Client: A lone tryptophan sits just ahead of the acidic tail of my target, ribosome-binding factor A from Bacillota.

The target sequence is: MPSHKIERITEDIHRELTAVFRELKDPRVQGLVSIVRVDVTNDLSYCTVYVSAMEGLDKAKTAVEGLKSAGGYIRRELGLRLKLRHVPVLLFHATDSIEYGANISRLLSDWKDGEEENGEEHDD

The starting minibinder, 71 residues long, is: SKRKYLLFGAVQYMFKNKEELKRKYTKKELRKIFNKLFKLIEEEIEEEEDDEELYMIYYYAYKIYEYFMNN

A model of the two together, with the target as the first chain:
């Protein structure tokens, strides 16, 4: 079983990578491009960073090229912000986020009963 | 939070499949779907102050909504 320590560092890495990503000026990474998932190996040697773009996979691949070109900078910033002695190697992967939001009807049905606050007023 | 990435994926799906959704649903049905989507995005914006990604997600959702209502 992965420990809560690995889950915690994964969340920290995701948060800080997102912050560093937002600061990049490379035009290839601009627009609605997001780090949608981060996976860290148990020994902290590798970190796979899944990147998705609103406009599709081709745009995500372009963003990944920009991230790769800034890879040294990103690793340095990650280490500084999280105070890591050994920063994992970053592996950028372009992906399609469809698995997170496929089937609009199912998504809306799943959220229907979970939000009862002011639902009656807002639904009118 | 995880909700943000679910919203990102939902809007991404609709953006990618807008022609299919236009054929599959009426304007009235799409308006209902988008009204729920906007409510969910607005709730997440209230919880995640100053999150630029959420405002961009909202912007893209609105652009797709306009496409459906004007075509």
């Amino acid at each position: 079983m992965p420990s809560h320590k690995i889950e915690r560092i994964t969340e920290d890495i995701h948060r800080e990578l997102t912050a560093v990503f937002r600061e990049l000026k490379d035009p290839r990474v601009q627009g609605l491009v997001s780090i949608v998932r981060v996976d860290v190996t148990n020994d902290l040697s590798y970190c796979t960073v899944y990147v998705s773009a609103m406009e599709g996979l081709d745009k995500a691949k372009t963003a990944v090229e920009g991230l790769k070109s800034a890879g040294g900078y990103i690793r340095r910033e990650l280490g500084l912000r999280l105070k890591l002695r050994h920063v994992p190697v970053l592996l950028f992967h372009a992906t399609d986020s469809i698995e997170y939001g496929a089937n609009i009807s199912r998504l809306l049905s799943d959220w229907k009963d979970g939000e009862e606050e002011n639902g009656e007023e807002h639904d009118d | 939070s995880k909700r943000k990435y679910l919203l990102f994926g939902a809007v991404q799906y609709m953006f990618k499949n807008k022609e299919e959704l236009k054929r599959k649903y009426t304007k009235k049905e799409l308006r209902k779907i988008f009204n729920k989507l906007f409510k969910l995005i607005e709730e997440e914006i209230e919880e995640e102050e100053d999150d630029e990604e959420l405002y961009m997600i909202y912007y893209y959702a609105y652009k797709i909504y306009e496409y459906f209502m004007n075509n």

How are changes to it judged?

Consultant: Each mutant is compared with the running best, initially your starting design, which has no reliable placement on the target. Structures and outcomes alike come from computational prediction, and none is measured in an assay.

Client: What do L6M in binder helix 1 and I33M in helix 2 do?

Consultant: Together they are predicted to be neutral, so neither is kept. Binder M33 rests against target L108 and that tryptophan, W111, while binder M6 only grazes target G101. Exchanging hydrophobic side chains of similar size seems to add little.

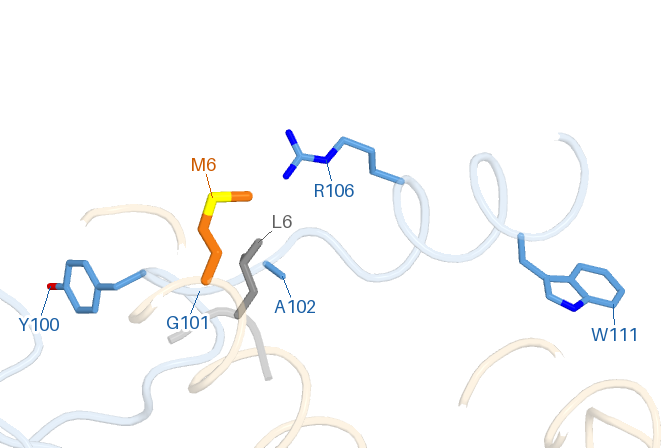
Binder change L6M near target Y100, G101 and W111, with the old side chain gray, the new one orange and target residues blue. Only one of the repeated predictions is pictured each time, with dashes for its possible hydrogen bonds; the text goes by what most predictions agree on, which may be fewer bonds.

Client: What about G9F in helix 1?

Consultant: This mutant ranks far better and becomes the running best. The binder now has a defined placement, with its F9 against target V36, S52, D96, S97 and Y100. Glycine has no side chain to offer, so the ring probably supplies a missing nonpolar anchor, and it may also steady the helix.

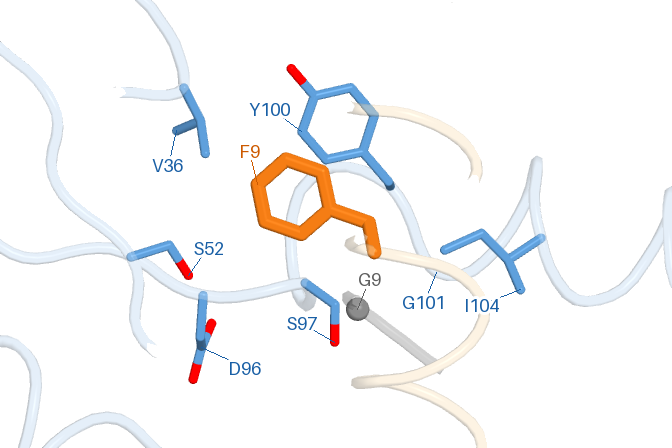
Binder change G9F among target V36, S52, D96, S97 and Y100.

Client: And F9I with Q12N, both in helix 1?

Consultant: That is expected to be a far weaker binder, and it is dropped. No dependable placement remains. The mutant gives up the ring and shortens binder Q12, which hydrogen bonds to target S52 and S97 and the backbone of A53 and S97. Either loss could be responsible.

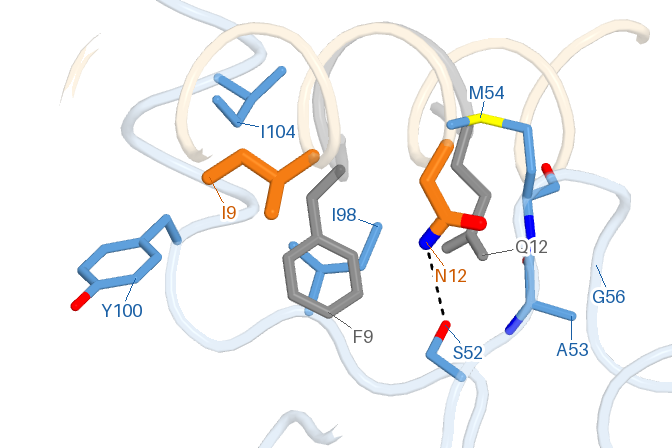
Binder changes F9I and Q12N near target S52, A53, M54 and Y100.

Client: How do A10V in helix 1 and E29Q in helix 2 fare?

Consultant: They are expected to help, and both carry forward. Binder V10 keeps alanine's contact with target I104 and also reaches W111. Binder Q29 lies against target K112, as the glutamate does. Binder Y5 loses a hydrogen bond to the target's I35 backbone, and binder F9 leaves target S52. The added nonpolar contact may outweigh these losses, but neither change can be credited alone.

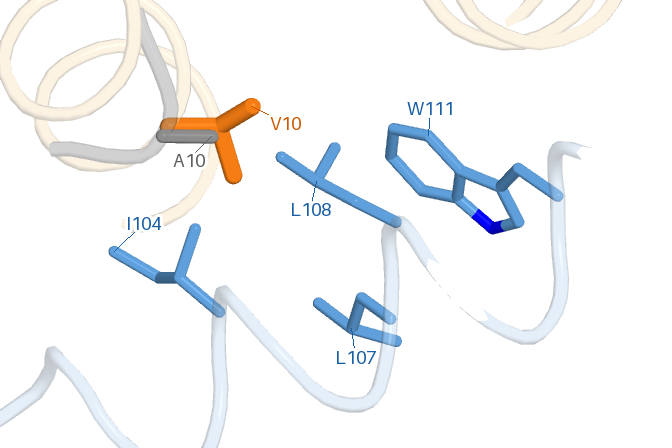
Binder change A10V beside target I104, L107, L108 and W111.

Client: What happens with Y13S in helix 1?

Consultant: It ranks worse, so tyrosine stays. Binder Y13 spans G101, I104 and L108 along a target helix, whereas serine reaches only I104. The small polar side chain probably leaves that hydrophobic face less well covered.

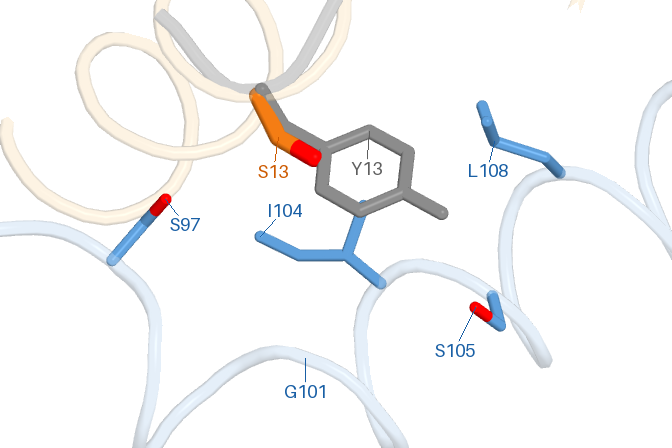
Binder change Y13S opposite target G101, I104 and L108.

Client: And I57V, over in helix 3?

Consultant: The ranking is about the same, and isoleucine is retained. Either side chain just brushes target L32, so removing one methyl group apparently costs little.

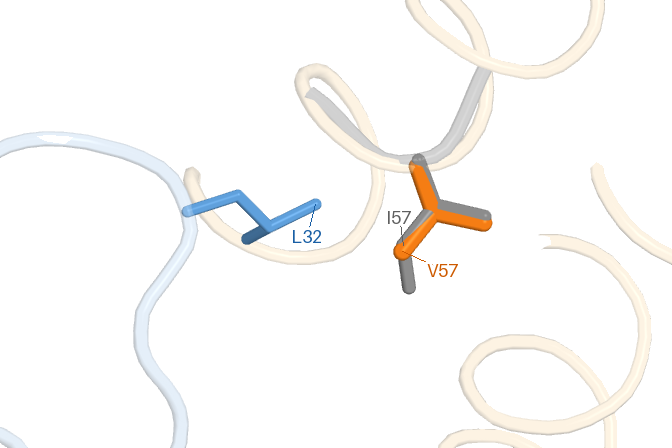
Binder change I57V next to target L32.

Client: What comes of Y5I and Q12K in helix 1?

Consultant: The pair is expected to enhance affinity greatly, giving a new running best. Binder Y5 lies against target H14 and V36 and hydrogen bonds to H14, while I5 only skims that patch. Binder K12 gives up glutamine's hydrogen bonds to target S52 and S97, keeps the one to the A53 backbone, and gains a salt bridge with D96 and contact with I98.

Binder Y13 and K16 now meet target I98 too, although binder V10 loses target W111. Lysine plausibly suits this spot because its hydrocarbon stem can lie along target M54 and I98 while its charge meets the aspartate. Y5I may also contribute.

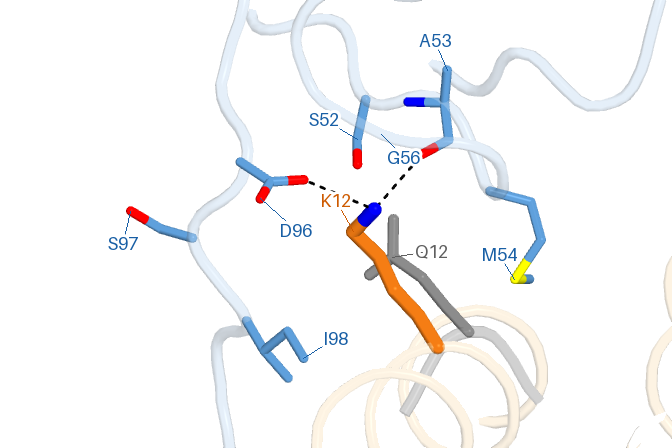
Binder change Q12K among target A53, M54, D96 and I98.

Client: How about F8N in helix 1?

Consultant: It is predicted to be strongly deleterious and is rejected. Binder F8 nestles among target L32, S34, V36, S52, A53 and M54, on and around the strands. With asparagine, the binder has no convincing placement, probably because a small amide cannot cover this largely nonpolar patch.

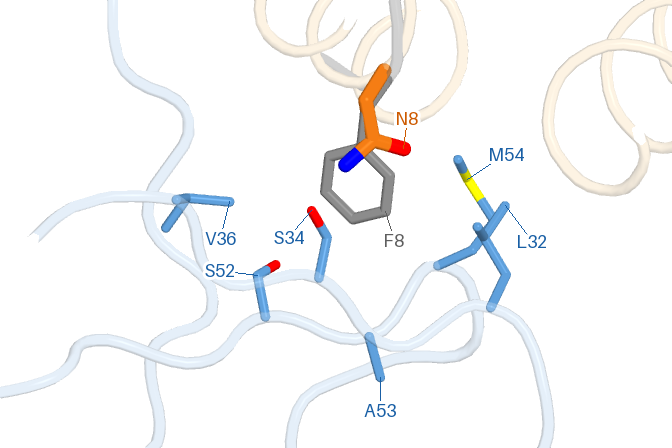
Binder change F8N, laid onto the earlier design's pose, with target L32, V36 and M54.

Client: Suppose it is F8L, together with K32R in helix 2?

Consultant: That mutant ranks worse and is set aside. Of the ring's target partners, leucine keeps only L32, and binder Y60 loses its contact with target E55. Binder R32 stays against target K112, adding a hydrogen bond to its backbone and a salt bridge with E116. The thinner packing at binder position 8 is the likelier cause.

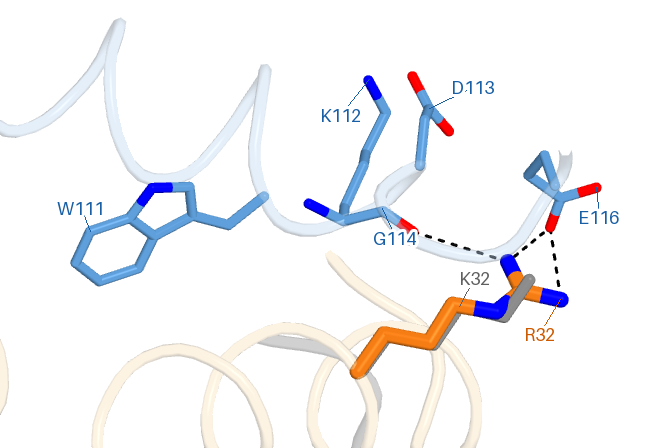
Binder change K32R near target K112 and E116.

Client: What does R31H in helix 2 do?

Consultant: Predicted affinity is essentially unchanged, and the running best stands. Binder R31 only grazes D124 at the target's tip, and histidine has no lasting contact. Small gains elsewhere, including binder I5 against target V36, make no evident difference.

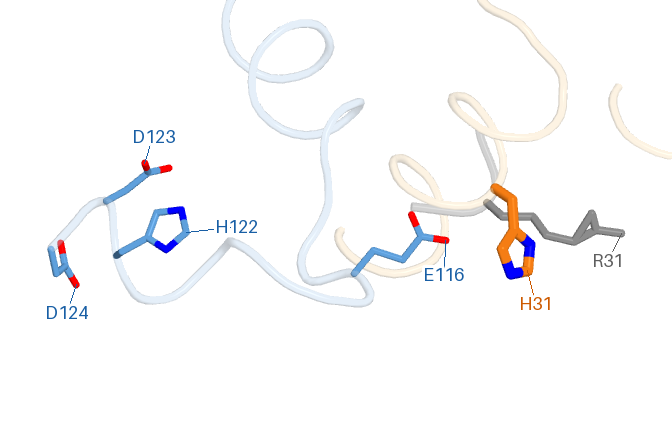
Binder change R31H with target H122, D123 and D124.

Client: And F9H combined with K32R?

Consultant: This is expected to hurt, so neither is adopted. Binder H9 still meets target V36 and Y100 but loses phenylalanine's contacts with I98 and E99. Binder R32 again bonds to the target's K112 backbone, while binder V10 gains target W111 and binder L6 loses target L107. The smaller, more polar ring probably fits less well, though the pairing leaves that uncertain.

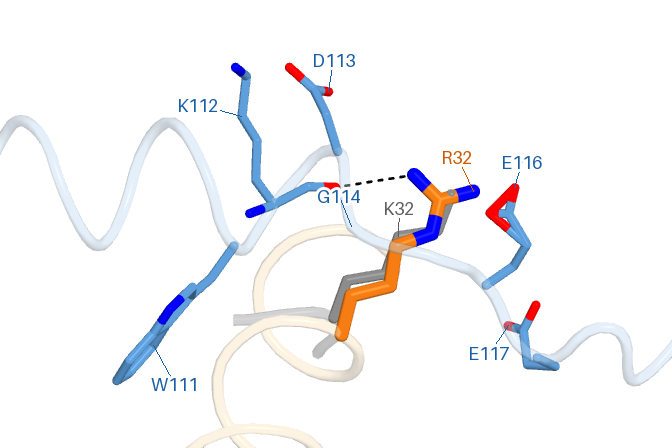
Binder change K32R beside target W111, K112 and G114.

Client: What about K39R in helix 2?

Consultant: It is predicted to be neutral and is not kept. Binder K39 has no steady partner, whereas arginine forms a salt bridge with target E115. An ion pair with a probably mobile, water-exposed tail may be worth little.

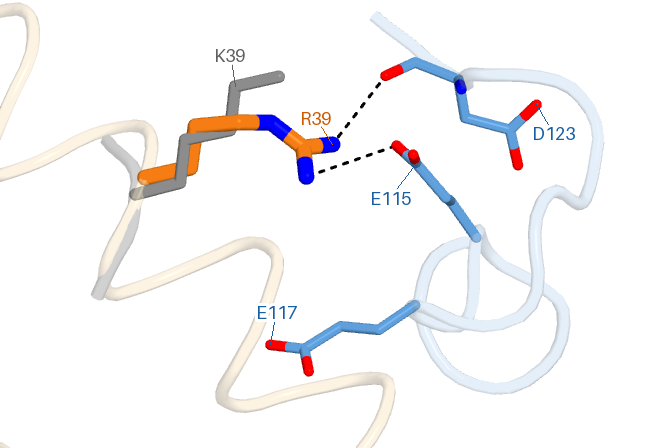
Binder change K39R near target E115, E117 and D123.

Client: How does K12F turn out?

Consultant: It ranks far worse, and lysine stays. Phenylalanine still touches target M54, D96 and I98, but cannot make the D96 salt bridge or the hydrogen bond to the A53 backbone. Binder F15 gains target M54, while binder F9 loses target E99 and Y100. Bulk alone seems a poor substitute for a polar tip here.

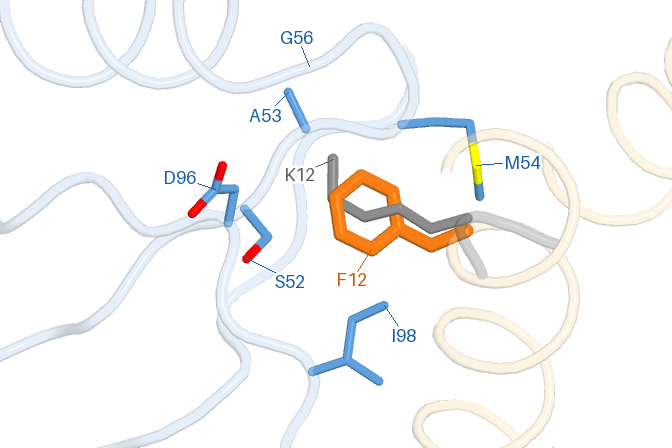
Binder change K12F among target A53, M54, D96 and I98.

Client: And F9N with V11E in helix 1?

Consultant: They are expected to reduce affinity sharply, and both are discarded. The binder no longer settles into a reliable position. In the running best, its F9 covers target V36, I98, E99 and Y100, and its V11 touches target M54. Making both polar probably spoils the nonpolar face of the helix, though their shares cannot be separated.

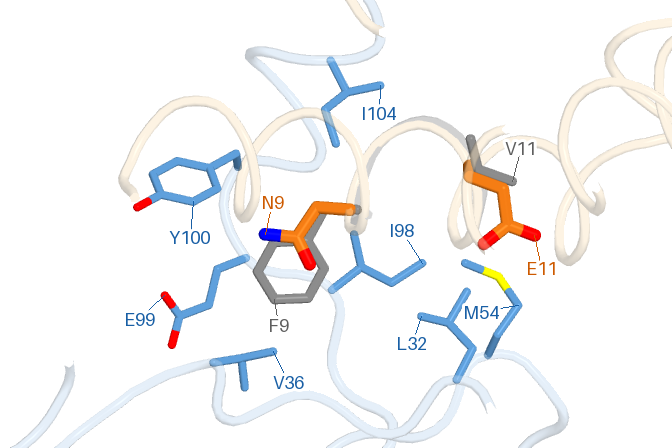
Binder changes F9N and V11E, laid onto the earlier design's pose, with target V36, M54 and Y100.

Client: What is the effect of V10L?

Consultant: The mutant is expected to be a weaker binder, so valine remains. Leucine keeps target I104 and reaches W111, but other contacts go: binder L6 with target L107, binder L37 with target W111, and binder Y25's hydrogen bond to the target's S109 backbone. The longer side chain may nudge the target helix away from those neighbours.

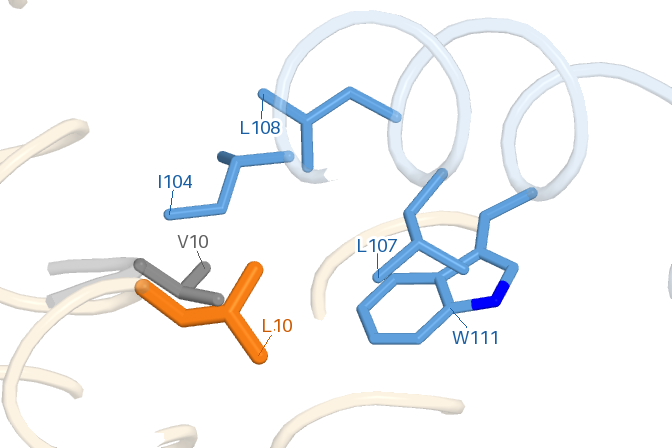
Binder change V10L facing target I104, L107 and W111.

Client: What about I57A in helix 3?

Consultant: That ranks far worse and is dropped. In the current running best, binder I57 sits against target L32, and with alanine no trustworthy placement is found. Since valine is tolerated in an earlier background, this position may need some hydrophobic bulk, either for the target or for the binder's own core. The contact alone hardly explains so large an effect.

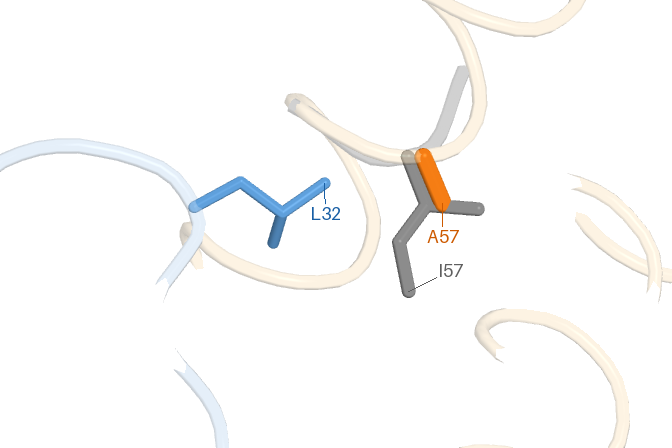
Binder change I57A, laid onto the earlier design's pose, beside target L32.

Client: How do K12Q and R31E do together?

Consultant: They are predicted to be deleterious, and the running best holds. Binder Q12 recovers its hydrogen bonds to target S52 and S97 but lacks the D96 salt bridge, and binder positions 9, 12 and 13 all lose target I98. Binder E31 has no stable contact, where arginine grazes target D124. That suggests lysine is preferable at position 12, although extra negative charge near the acidic tail could also matter.

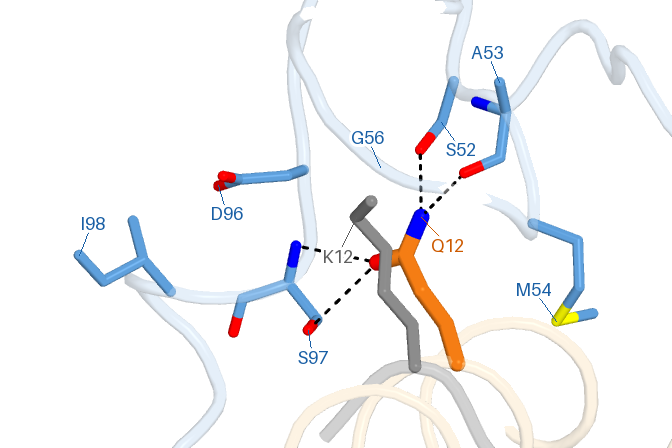
Binder change K12Q with target S52, D96, S97 and I98.

Client: And M14I in helix 1 with K32R?

Consultant: This mutant ranks level with the running best and is not carried forward. Binder I14 touches target L108 just as methionine does. Binder R32 adds bonds to the target's K112 backbone and E116, and binder E53 pairs with target R22. Meanwhile, binder L6, K16 and Y25 lose links to target L107, I98 and S109, respectively, so gains and losses may cancel.

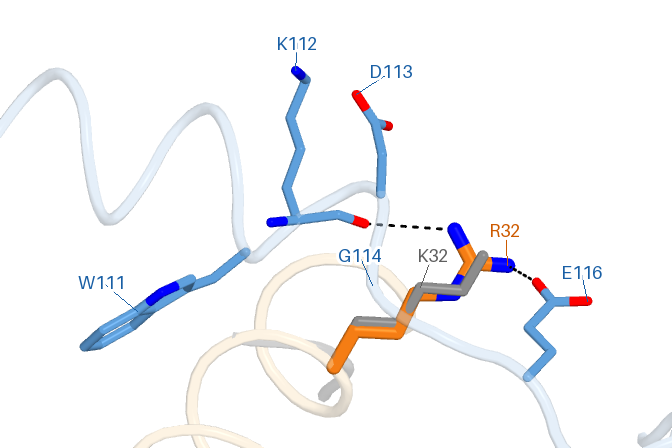
Binder change K32R alongside target K112, D113 and E116.

Client: What happens with L6V and F8N?

Consultant: They are expected to hurt badly, and neither is kept. Binder L6 normally meets target L107 and binder F8 covers the strand patch, but this mutant has no reliable placement. F8N does the same alone, so little can be inferred about L6V.

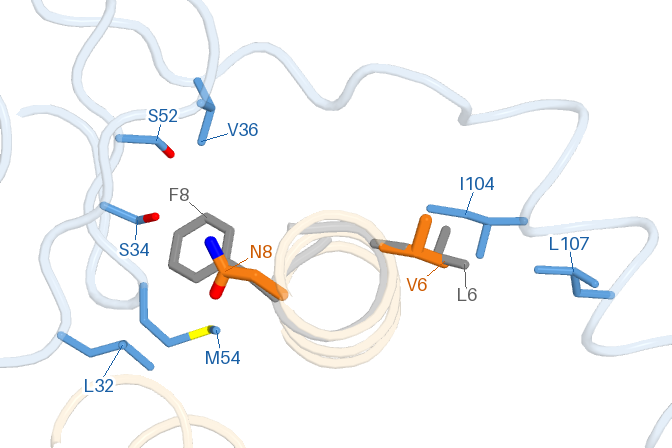
Binder changes L6V and F8N, laid onto the earlier design's pose, with target L32, V36, M54 and L107.

Client: Which design is best overall?

Consultant: The one carrying Y5I, G9F, A10V, Q12K and E29Q. It ranks far better than the start and has a confidently predicted interface.

Its sequence is: SKRKILLFFVVKYMFKNKEELKRKYTKKQLRKIFNKLFKLIEEEIEEEEDDEELYMIYYYAYKIYEYFMNN

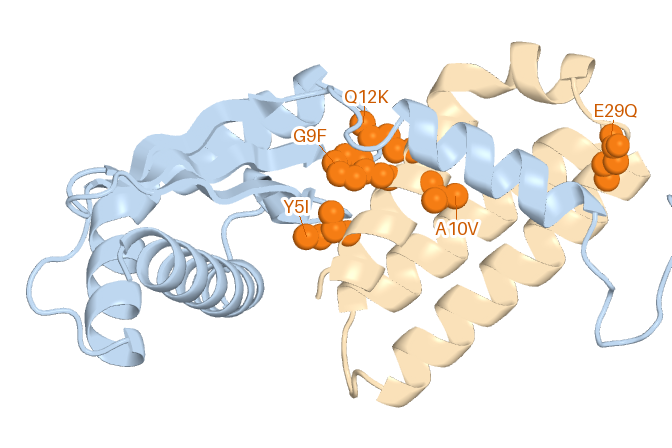
The whole final complex, with the target pale blue, the binder pale orange and side chains that differ from the start as orange spheres.

Client: So what does this target want from a binder?

Consultant: The predictions favor a helix that brings hydrophobic side chains to both the target's strands and its helix bearing W111. Binder F8 covers the patch around target L32, V36 and M54, and binder F9 bridges target V36 and Y100. Binder position 10 suits valine over leucine, and position 13 suits a large ring along target I104 and L108. At binder position 12, the favored residue is lysine, which reaches target D96 and the A53 backbone.

Around that centre, binder I33, L37 and L40 lie against target W111, and binder position 57 appears to need a branched hydrophobic side chain near target L32. The predictions disfavor smaller or polar replacements for the rings at binder positions 8, 9 and 13, phenylalanine at 12, and alanine at 57. Extra salt bridges to the target's acidic tail bring no evident predicted gain.